Substitutions in a nanobody against a Selenomonas universal stress protein

The target is a nucleotide-binding universal stress protein of the UspA family from Selenomonas, possibly a single domain of it.

Target sequence: MKNLTRILVPVDSSAGADRAVTLAASLAQATGAVLDVLHVSYFDADTDDEQESWLPASIAGPVGRVGQEALERARKYVPASVTAVYHRRTGIPAEEILGFAAEKQAGLIVIGCRGLGVVEGFLLGSVSQEIVERATVSVVVAR

Starting nanobody: DVQLQASGGGSVQAGGSLRLSCVASQNVGRFIYSGWYRQVPGSQRERVALIFRDYTRVAGSVEGRFTISRDNAKNSIYLQMNNLKPEDSAVYYCRALYRRYYWGQGTQVTVSS

The predicted pose of the binder on its target:
């Protein structure tokens, strides 16, 4: 069995991400792997992400979530015993997540079941579905 | 890799019109984000128009005069500039998001009074 040295958990500010981080942190603790916590936004926080004045609230709310808030939320679910590194990337979420996993040679990606809160319907969100379909490493869907 | 080629700049008298085009070097399908920016020497590049998904907006200084559009089948982004003013003179750059953010090389627009 190849050593599991890095676990990637992409996050936003959803309950699904909270469950994914909780599971990923447990796996990292059990295996000794480093936990990479990654947030991807469509816009840069320093240059473009403060473009909420350019986007109406109906658009800015869903896509303009500040990456710092998502990463800070994730920290609440990571025990001190786990070595975690927090990352921000700008681009298309599925593309950046898959690229990051390859770049860091992650052995596992842990994702949420996207945002239904109550897990009714068991549908994957579009990002989670694309990761499941395209990843070249094992993917765990946290429920 | 995708390359963005901006064109359509040139010299025009005030009140005139120009249409800028930005063409991707390969078939990209569609862009999630498309934008036009301009830069006057000595200043930072500023956004003048964007498309994000189906939402469009232009800067207040060009509202009613500039229109951004796209043609995903032609891998192209356009900026229609009407009623041009000398203060619109700048190098214009396109920017688009397809897997990664890309910049075009810029095209000069010069408006004379």
């Amino acid at each position: 069995m190849k050593n599991l040295t890095r676990i990637l958990v992409p996050v936003d500010s959803s309950a699904g991400a909270d469950r994914a981080v909780t599971l990923a942190a447990s796996l990292a603790q059990a295996t000794g792997a480093v936990l990479d916590v990654l947030h991807v936004s469509y816009f840069d926080a320093d240059t473009d992400d403060e473009q909420e004045s350019w986007l109406p609230a109906s658009i800015a709310g869903p896509v303009g979530r500040v990456g710092q808030e998502a990463l800070e939320r994730a920290r609440k679910y990571v025990p001190a015993s786990v070595t975690a590194v927090y990352h921000r990337r700008t681009g298309i979420p599925a593309e950046e997540i898959l690229g990051f996993a390859a770049e860091k040679q992650a052995g596992l990606i842990v994702i949420g079941c996207r945002g239904l809160g109550v897990v009714e319907g068991f549908l994957l969100g579009s990002v989670s579905q694309e990761i499941v379909e395209r990843a070249t490493v094992s993917v765990v869907v946290a429920r | 890799d995708v390359q963005l080629q901006a064109s359509g700049g040139g010299s025009v008298q005030a009140g005139g019109s120009l249409r800028l085009s930005c063409v991707a070097s390969q078939n990209v399908g569609r862009f999630i984000y498309s934008g036009w920016y301009r830069q006057v020497p000595g200043s930072q590049r500023e956004r003048v128009a964007l498309i994000f998904r189906d939402y469009t907006r232009v800067a207040g200084s060009v509202e009613g005069r500039f229109t951004i559009s796209r043609d995903n089948a032609k891998n192209s982004i356009y900026l229609q500039m009407n009623n041009l003013k000398p203060e619109d003179s700048a190098v214009y750059y396109c920017r688009a998001l397809y897997r990664r953010y890309y910049w075009g090389q810029g095209t000069q627009v010069t408006v004379s009074s």

The site combines aromatic and aliphatic residues, among them the target's Y42, F43, W54, L55, I59 and I92, with acidic ones such as D48 and E95. Numbering is sequential along each chain, with no antibody scheme. All structures and changes in binding here are predicted, and none is measured. Each design is compared with the parent, the best design up to that point. Substitutions are always in the nanobody.

The first design has R to N at position 53 in CDR2 and R to I at position 99 in CDR3. R53 grazes the target's Y42 and V63, while R99 forms a salt bridge with its E95. Predicted affinity decreases, and the complex cannot be modelled reliably. Losing a positive charge beside a glutamate may contribute.

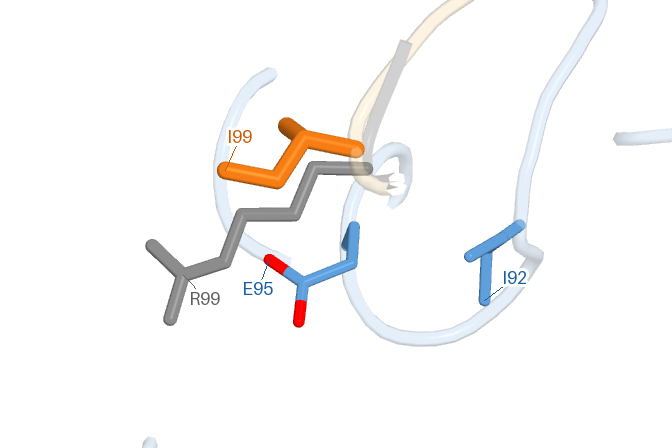
R to I at position 99, overlaid on the parent's pose near the target's I92 and E95, with the old side chain gray, the new one orange and target residues blue. In every panel, a dashed line is a polar contact in that particular model; a bond that most other predictions lack is treated as absent in the text.

Next come F to Y at position 52, R to P at 53 and Y to R at 101. F52 lies against the target's Y42, F43 and I59, and R53 is peripheral. Y101 contacts the target's Y42 and T90 and hydrogen bonds to the Y42 backbone. The design is expected to be a weaker binder. Its placement is uncertain, and the three effects cannot be separated.

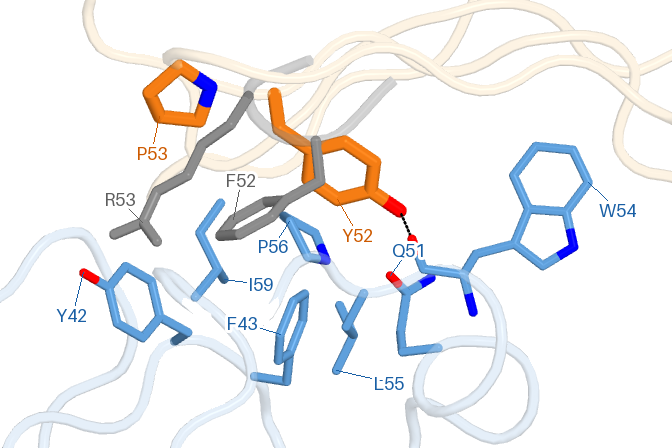
F to Y at 52 and R to P at 53, with the target's Y42, F43, W54 and I59 among the residues shown.

F to D at position 52 alone replaces the ring that meets the target's Y42, F43 and I59. This is predicted to impair binding. No dependable pose emerges, but a small charged side chain is probably a poor match for such hydrophobic neighbors.

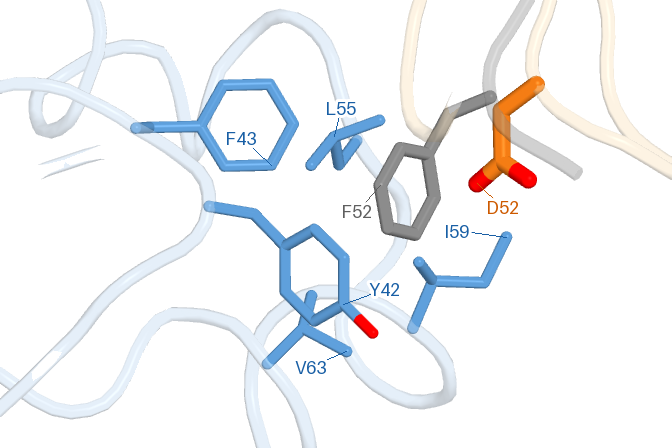
F to D at 52, overlaid on the parent's pose among the target's Y42, F43, L55, I59 and V63.

Y to F at positions 33 and 101 removes two hydroxyls. Y33, in CDR1, touches the target's F43, and Y101 has its hydrogen bond to the target's Y42 backbone. Predicted affinity decreases, with the binding geometry unresolved. Loss of that bond is one possible cause.

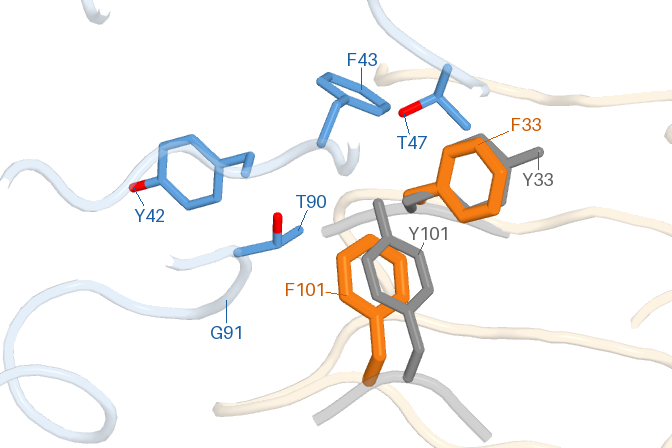
Y to F at 33 and 101, near the target's Y42, F43 and T90.

Another design pairs R to F at position 53 with D to V at 54. R53 only brushes the target's Y42 and V63, and D54 has no persistent contact. The pair is predicted to improve binding and becomes the parent. F53 now rests against the target's Y42, F122 and L124, and V54 also reaches F122. Replacing charged side chains with nonpolar ones seems to bring a further hydrophobic patch into the interface.

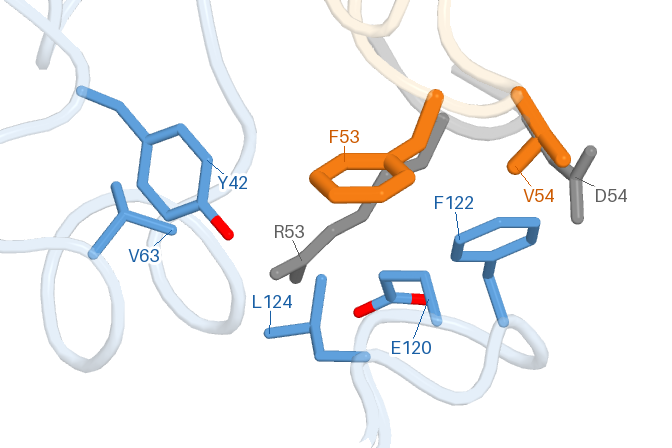
R to F at 53 and D to V at 54, near the target's Y42, F122 and L124.

Y to N at position 33 comes with Y to S at 98. Y33 touches the target's F43, while Y98 has no regular partner. The design is expected to be a stronger binder, and both substitutions are kept. N33 hydrogen bonds to the target's Q51 and Y42 backbone, and S98 pairs backbone to backbone with its I92. The pose shifts, bringing the nanobody's R99 to the target's E96 and G99 and costing some contacts around its D48. The smaller residues may let the loops settle where these bonds can form.

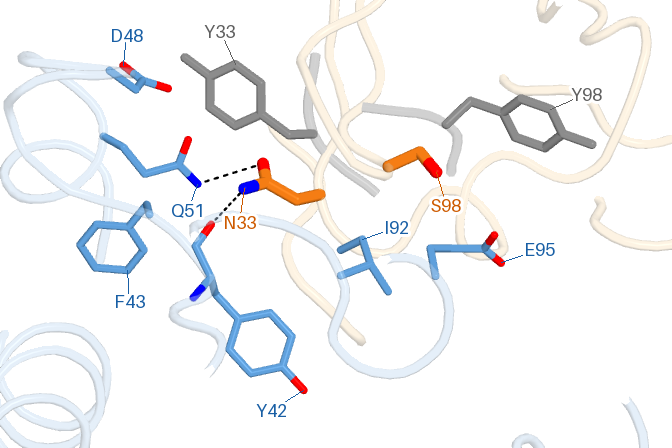
Y to N at 33 and Y to S at 98, near the target's Y42, Q51 and I92.

L to A at position 97 shortens a CDR3 side chain that lies on the target's G91 and I92. Predicted affinity decreases sharply. A97 makes no lasting contact, the neighboring S98 loses its backbone bond, and R99 loses contact with the target's E95 and G99. The leucine likely steadies this whole stretch of the loop.

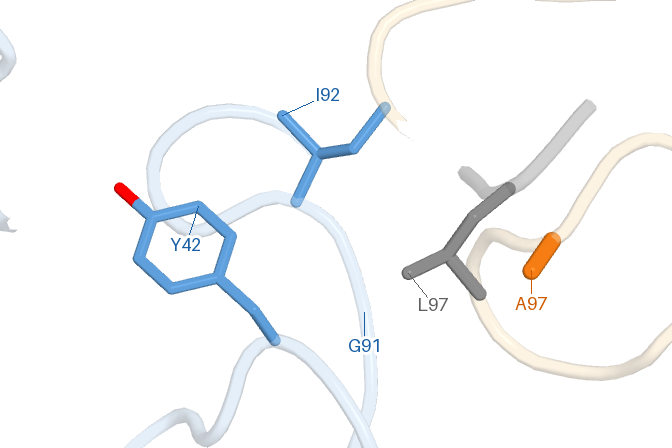
L to A at 97, beside the target's Y42, G91 and I92.

The following design changes CDR2, with L to V at position 50 and Y to L at 55. L50 touches the target's W54 and L55, and the nanobody's Y55 covers the target's L55, P56 and I59. It is expected to be a much weaker binder and yields no trustworthy pose. Both replacements are hydrophobic but smaller, so they may fill this surface less well.

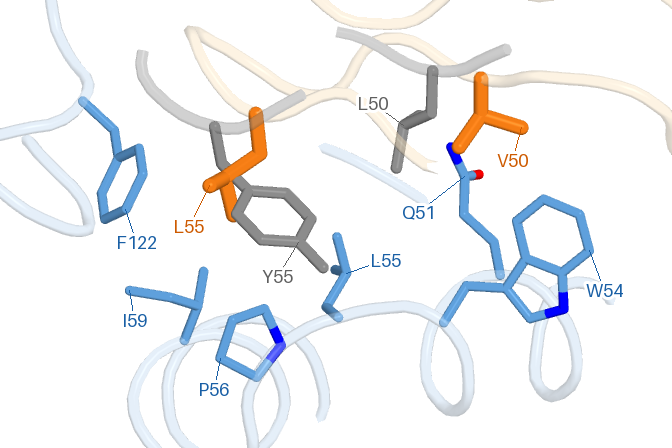
L to V at 50 and Y to L at 55, near the target's W54, L55, P56 and I59.

V to I at position 54 is combined with R to L at 95. In this parent V54 has no stable contact, and R95 forms a salt bridge with the target's D48. The combination is predicted to impair binding greatly, and its pose is uncertain. Leucine offers nothing polar to this part of the site, which may matter, though its effect is not isolated.

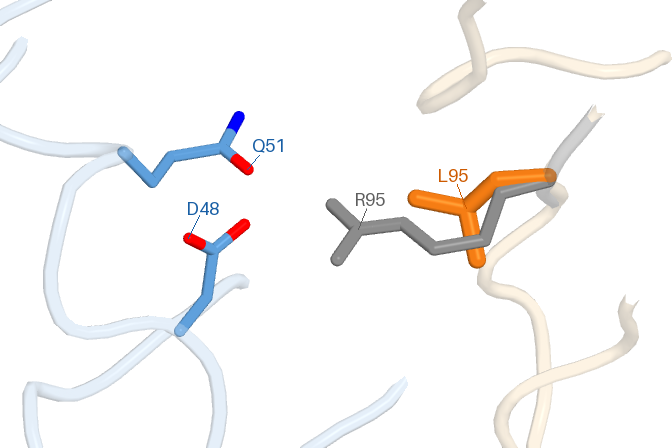
R to L at 95, overlaid on the parent's pose beside the target's D48 and Q51.

Next are N to S at position 33 and V to E at 58. N33 bonds to the target's Q51 and Y42 backbone, and V58 skims its W54. Predicted affinity falls steeply. S33 has no consistent contact, E58 stays marginal, and the nanobody's R47 and R95 both lose their salt bridges to the target's D48. Serine may be too short to replace the amide, although the added negative charge could also contribute.

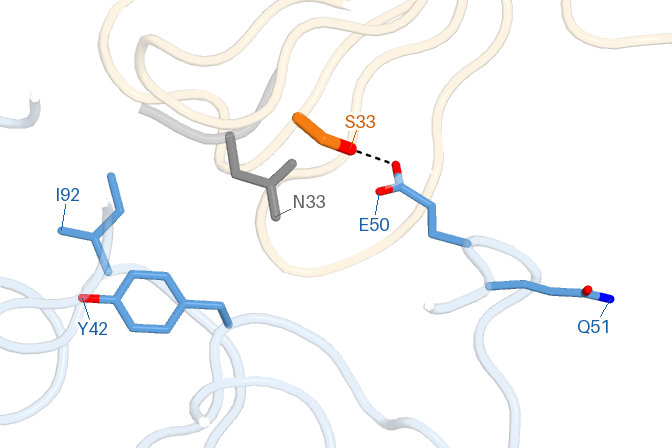
N to S at 33, near the target's Y42, E50, Q51 and I92.

V to A at position 58, R to L at 95 and R to Q at 99 are made together. V58 hardly meets the target's W54, whereas R95 pairs with the target's D48 and R99 with its E96 and E103. A far weaker binder is expected, with no reliable placement. Removing two positive charges that face acidic residues is a plausible reason.

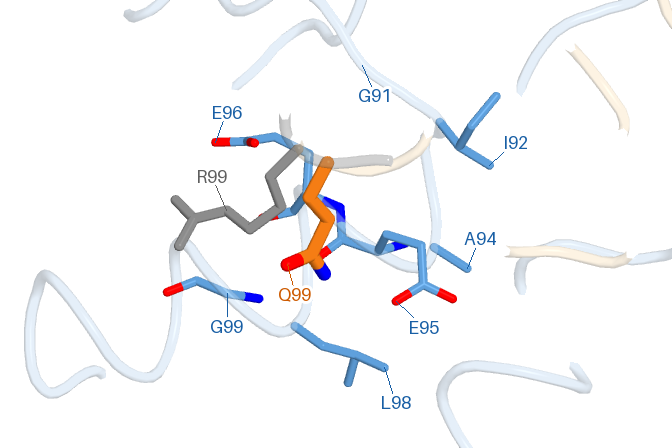
R to Q at 99, overlaid on the parent's pose near the target's E95, E96 and G99.

R to Y at position 95 alone replaces the arginine paired with the target's D48. Predicted affinity increases, making this the parent. Y95 only grazes the target's Q51, while the nanobody's Y37 and R47 gain contacts with the target's E50. R47 loses its bridge to D48, and L97 loses contact with the target's G91 and I92. These contacts do not clearly explain the gain, but the salt bridge at 95 appears dispensable here.

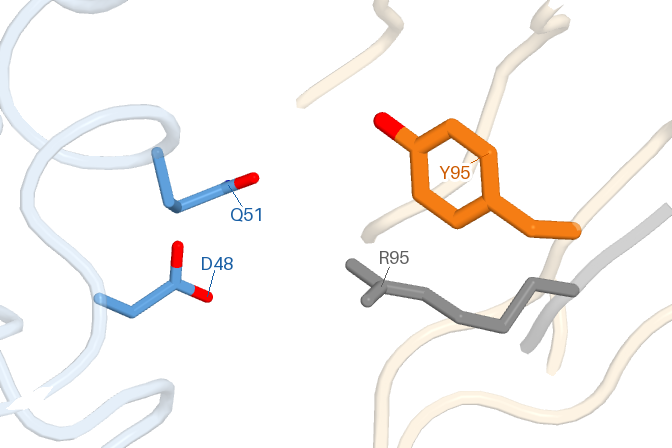
R to Y at 95, beside the target's D48 and Q51.

The next design has R to K at position 57, Y back to R at 95 and R to G at 100. R57 lies on the target's W54 and bonds to the backbone of S53 and W54. Y95 has slight contact with the target's Q51, and R100 has no steady partner. The set is predicted to improve binding and is carried forward. K57 keeps only the side-chain contact with W54, R95 engages the target's D48 and Q51, and G100 forms a backbone hydrogen bond with its T90. In CDR1, R30 and I32 reach the target's F122. Glycine may help CDR3 fit, but no single substitution can be credited.

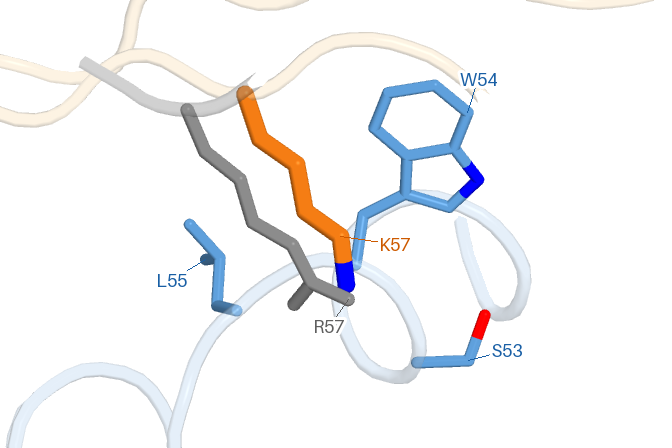
R to K at 57, beside the target's S53, W54 and L55.

V to A at position 54 accompanies R to Y at 95 and L to N at 97. V54 touches the target's F122, R95 its D48 and Q51, and L97 its Y42, T90, G91 and I92. Predicted affinity decreases greatly. A54 still meets F122, Y95 makes little contact, and N97 bonds to the Y42 backbone, while CDR1 loses contact with F122. Since tyrosine at 95 was favorable in an earlier parent, the loss of leucine's nonpolar surface is the likelier cause.

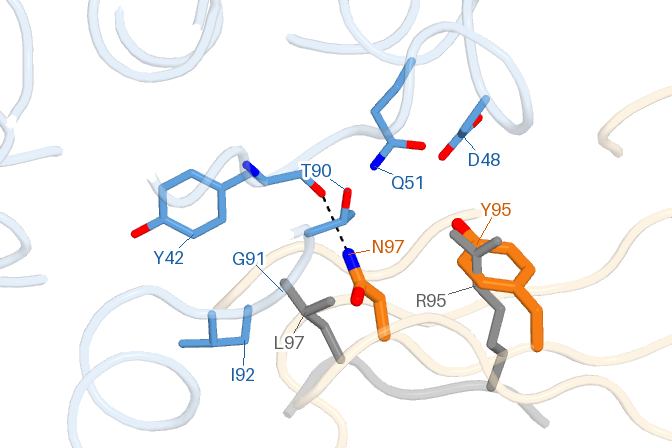
L to N at 97 and R to Y at 95, near the target's Y42, D48, Q51 and I92.

N to F at position 33 is joined by K to M at 57 and L to Y at 97. N33 bonds to the target's Q51 and Y42 backbone, K57 rests on its W54, and L97 sits against Y42 and T90 through I92. These substitutions are predicted to impair binding severely, and the pose is unresolved. Phenylalanine cannot make the amide's hydrogen bonds, and the two rings may crowd the interface.

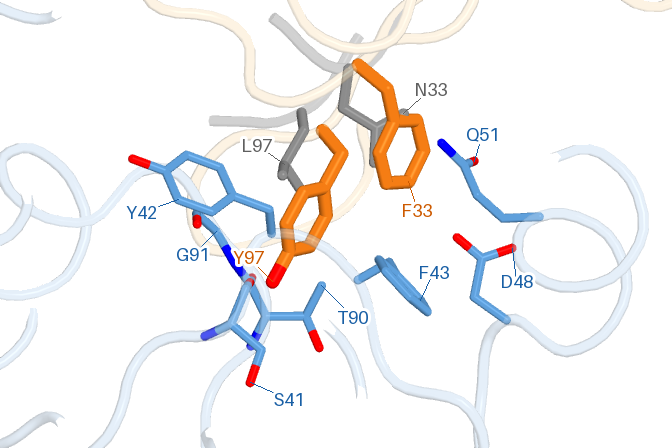
L to Y at 97 and N to F at 33, overlaid on the parent's pose near the target's Y42, Q51, T90 and G91.

The best design overall carries N33, F53, V54, K57, S98 and G100, with position 95 back at its original arginine. It is expected to be a much stronger binder than the starting nanobody, and its interface is modelled with confidence.

Final nanobody: DVQLQASGGGSVQAGGSLRLSCVASQNVGRFINSGWYRQVPGSQRERVALIFFVYTKVAGSVEGRFTISRDNAKNSIYLQMNNLKPEDSAVYYCRALSRGYYWGQGTQVTVSS

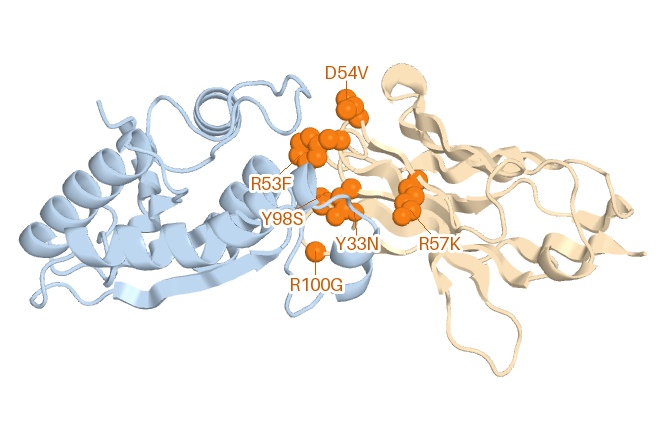
The final complex, with the target pale blue, the nanobody pale orange and side chains that differ from the start as orange spheres.

The predictions favor broad hydrophobic coverage of this target. In the nanobody, F52, L50 and Y55 cover the surface formed by the target's Y42, F43, W54, L55 and I59, and F53 and V54 extend that coverage to its F122. Leucine suits position 97, opposite the target's G91 and I92. The clearest things to avoid, each tested alone, are aspartate at 52 and alanine at 97.

Around this core, the predictions favor an amide at 33 facing the target's Q51 and Y42 backbone, and small residues at 98 and 100, whose backbones pair with the target's I92 and T90. Arginines at 47 and 99 complement the target's D48 and E103. Position 95 accepts arginine or tyrosine depending on its surroundings. Designs with leucine at 95, smaller residues at 50 and 55, or replacements for R99 or Y101 all lose predicted affinity, though those substitutions are only tested in combination.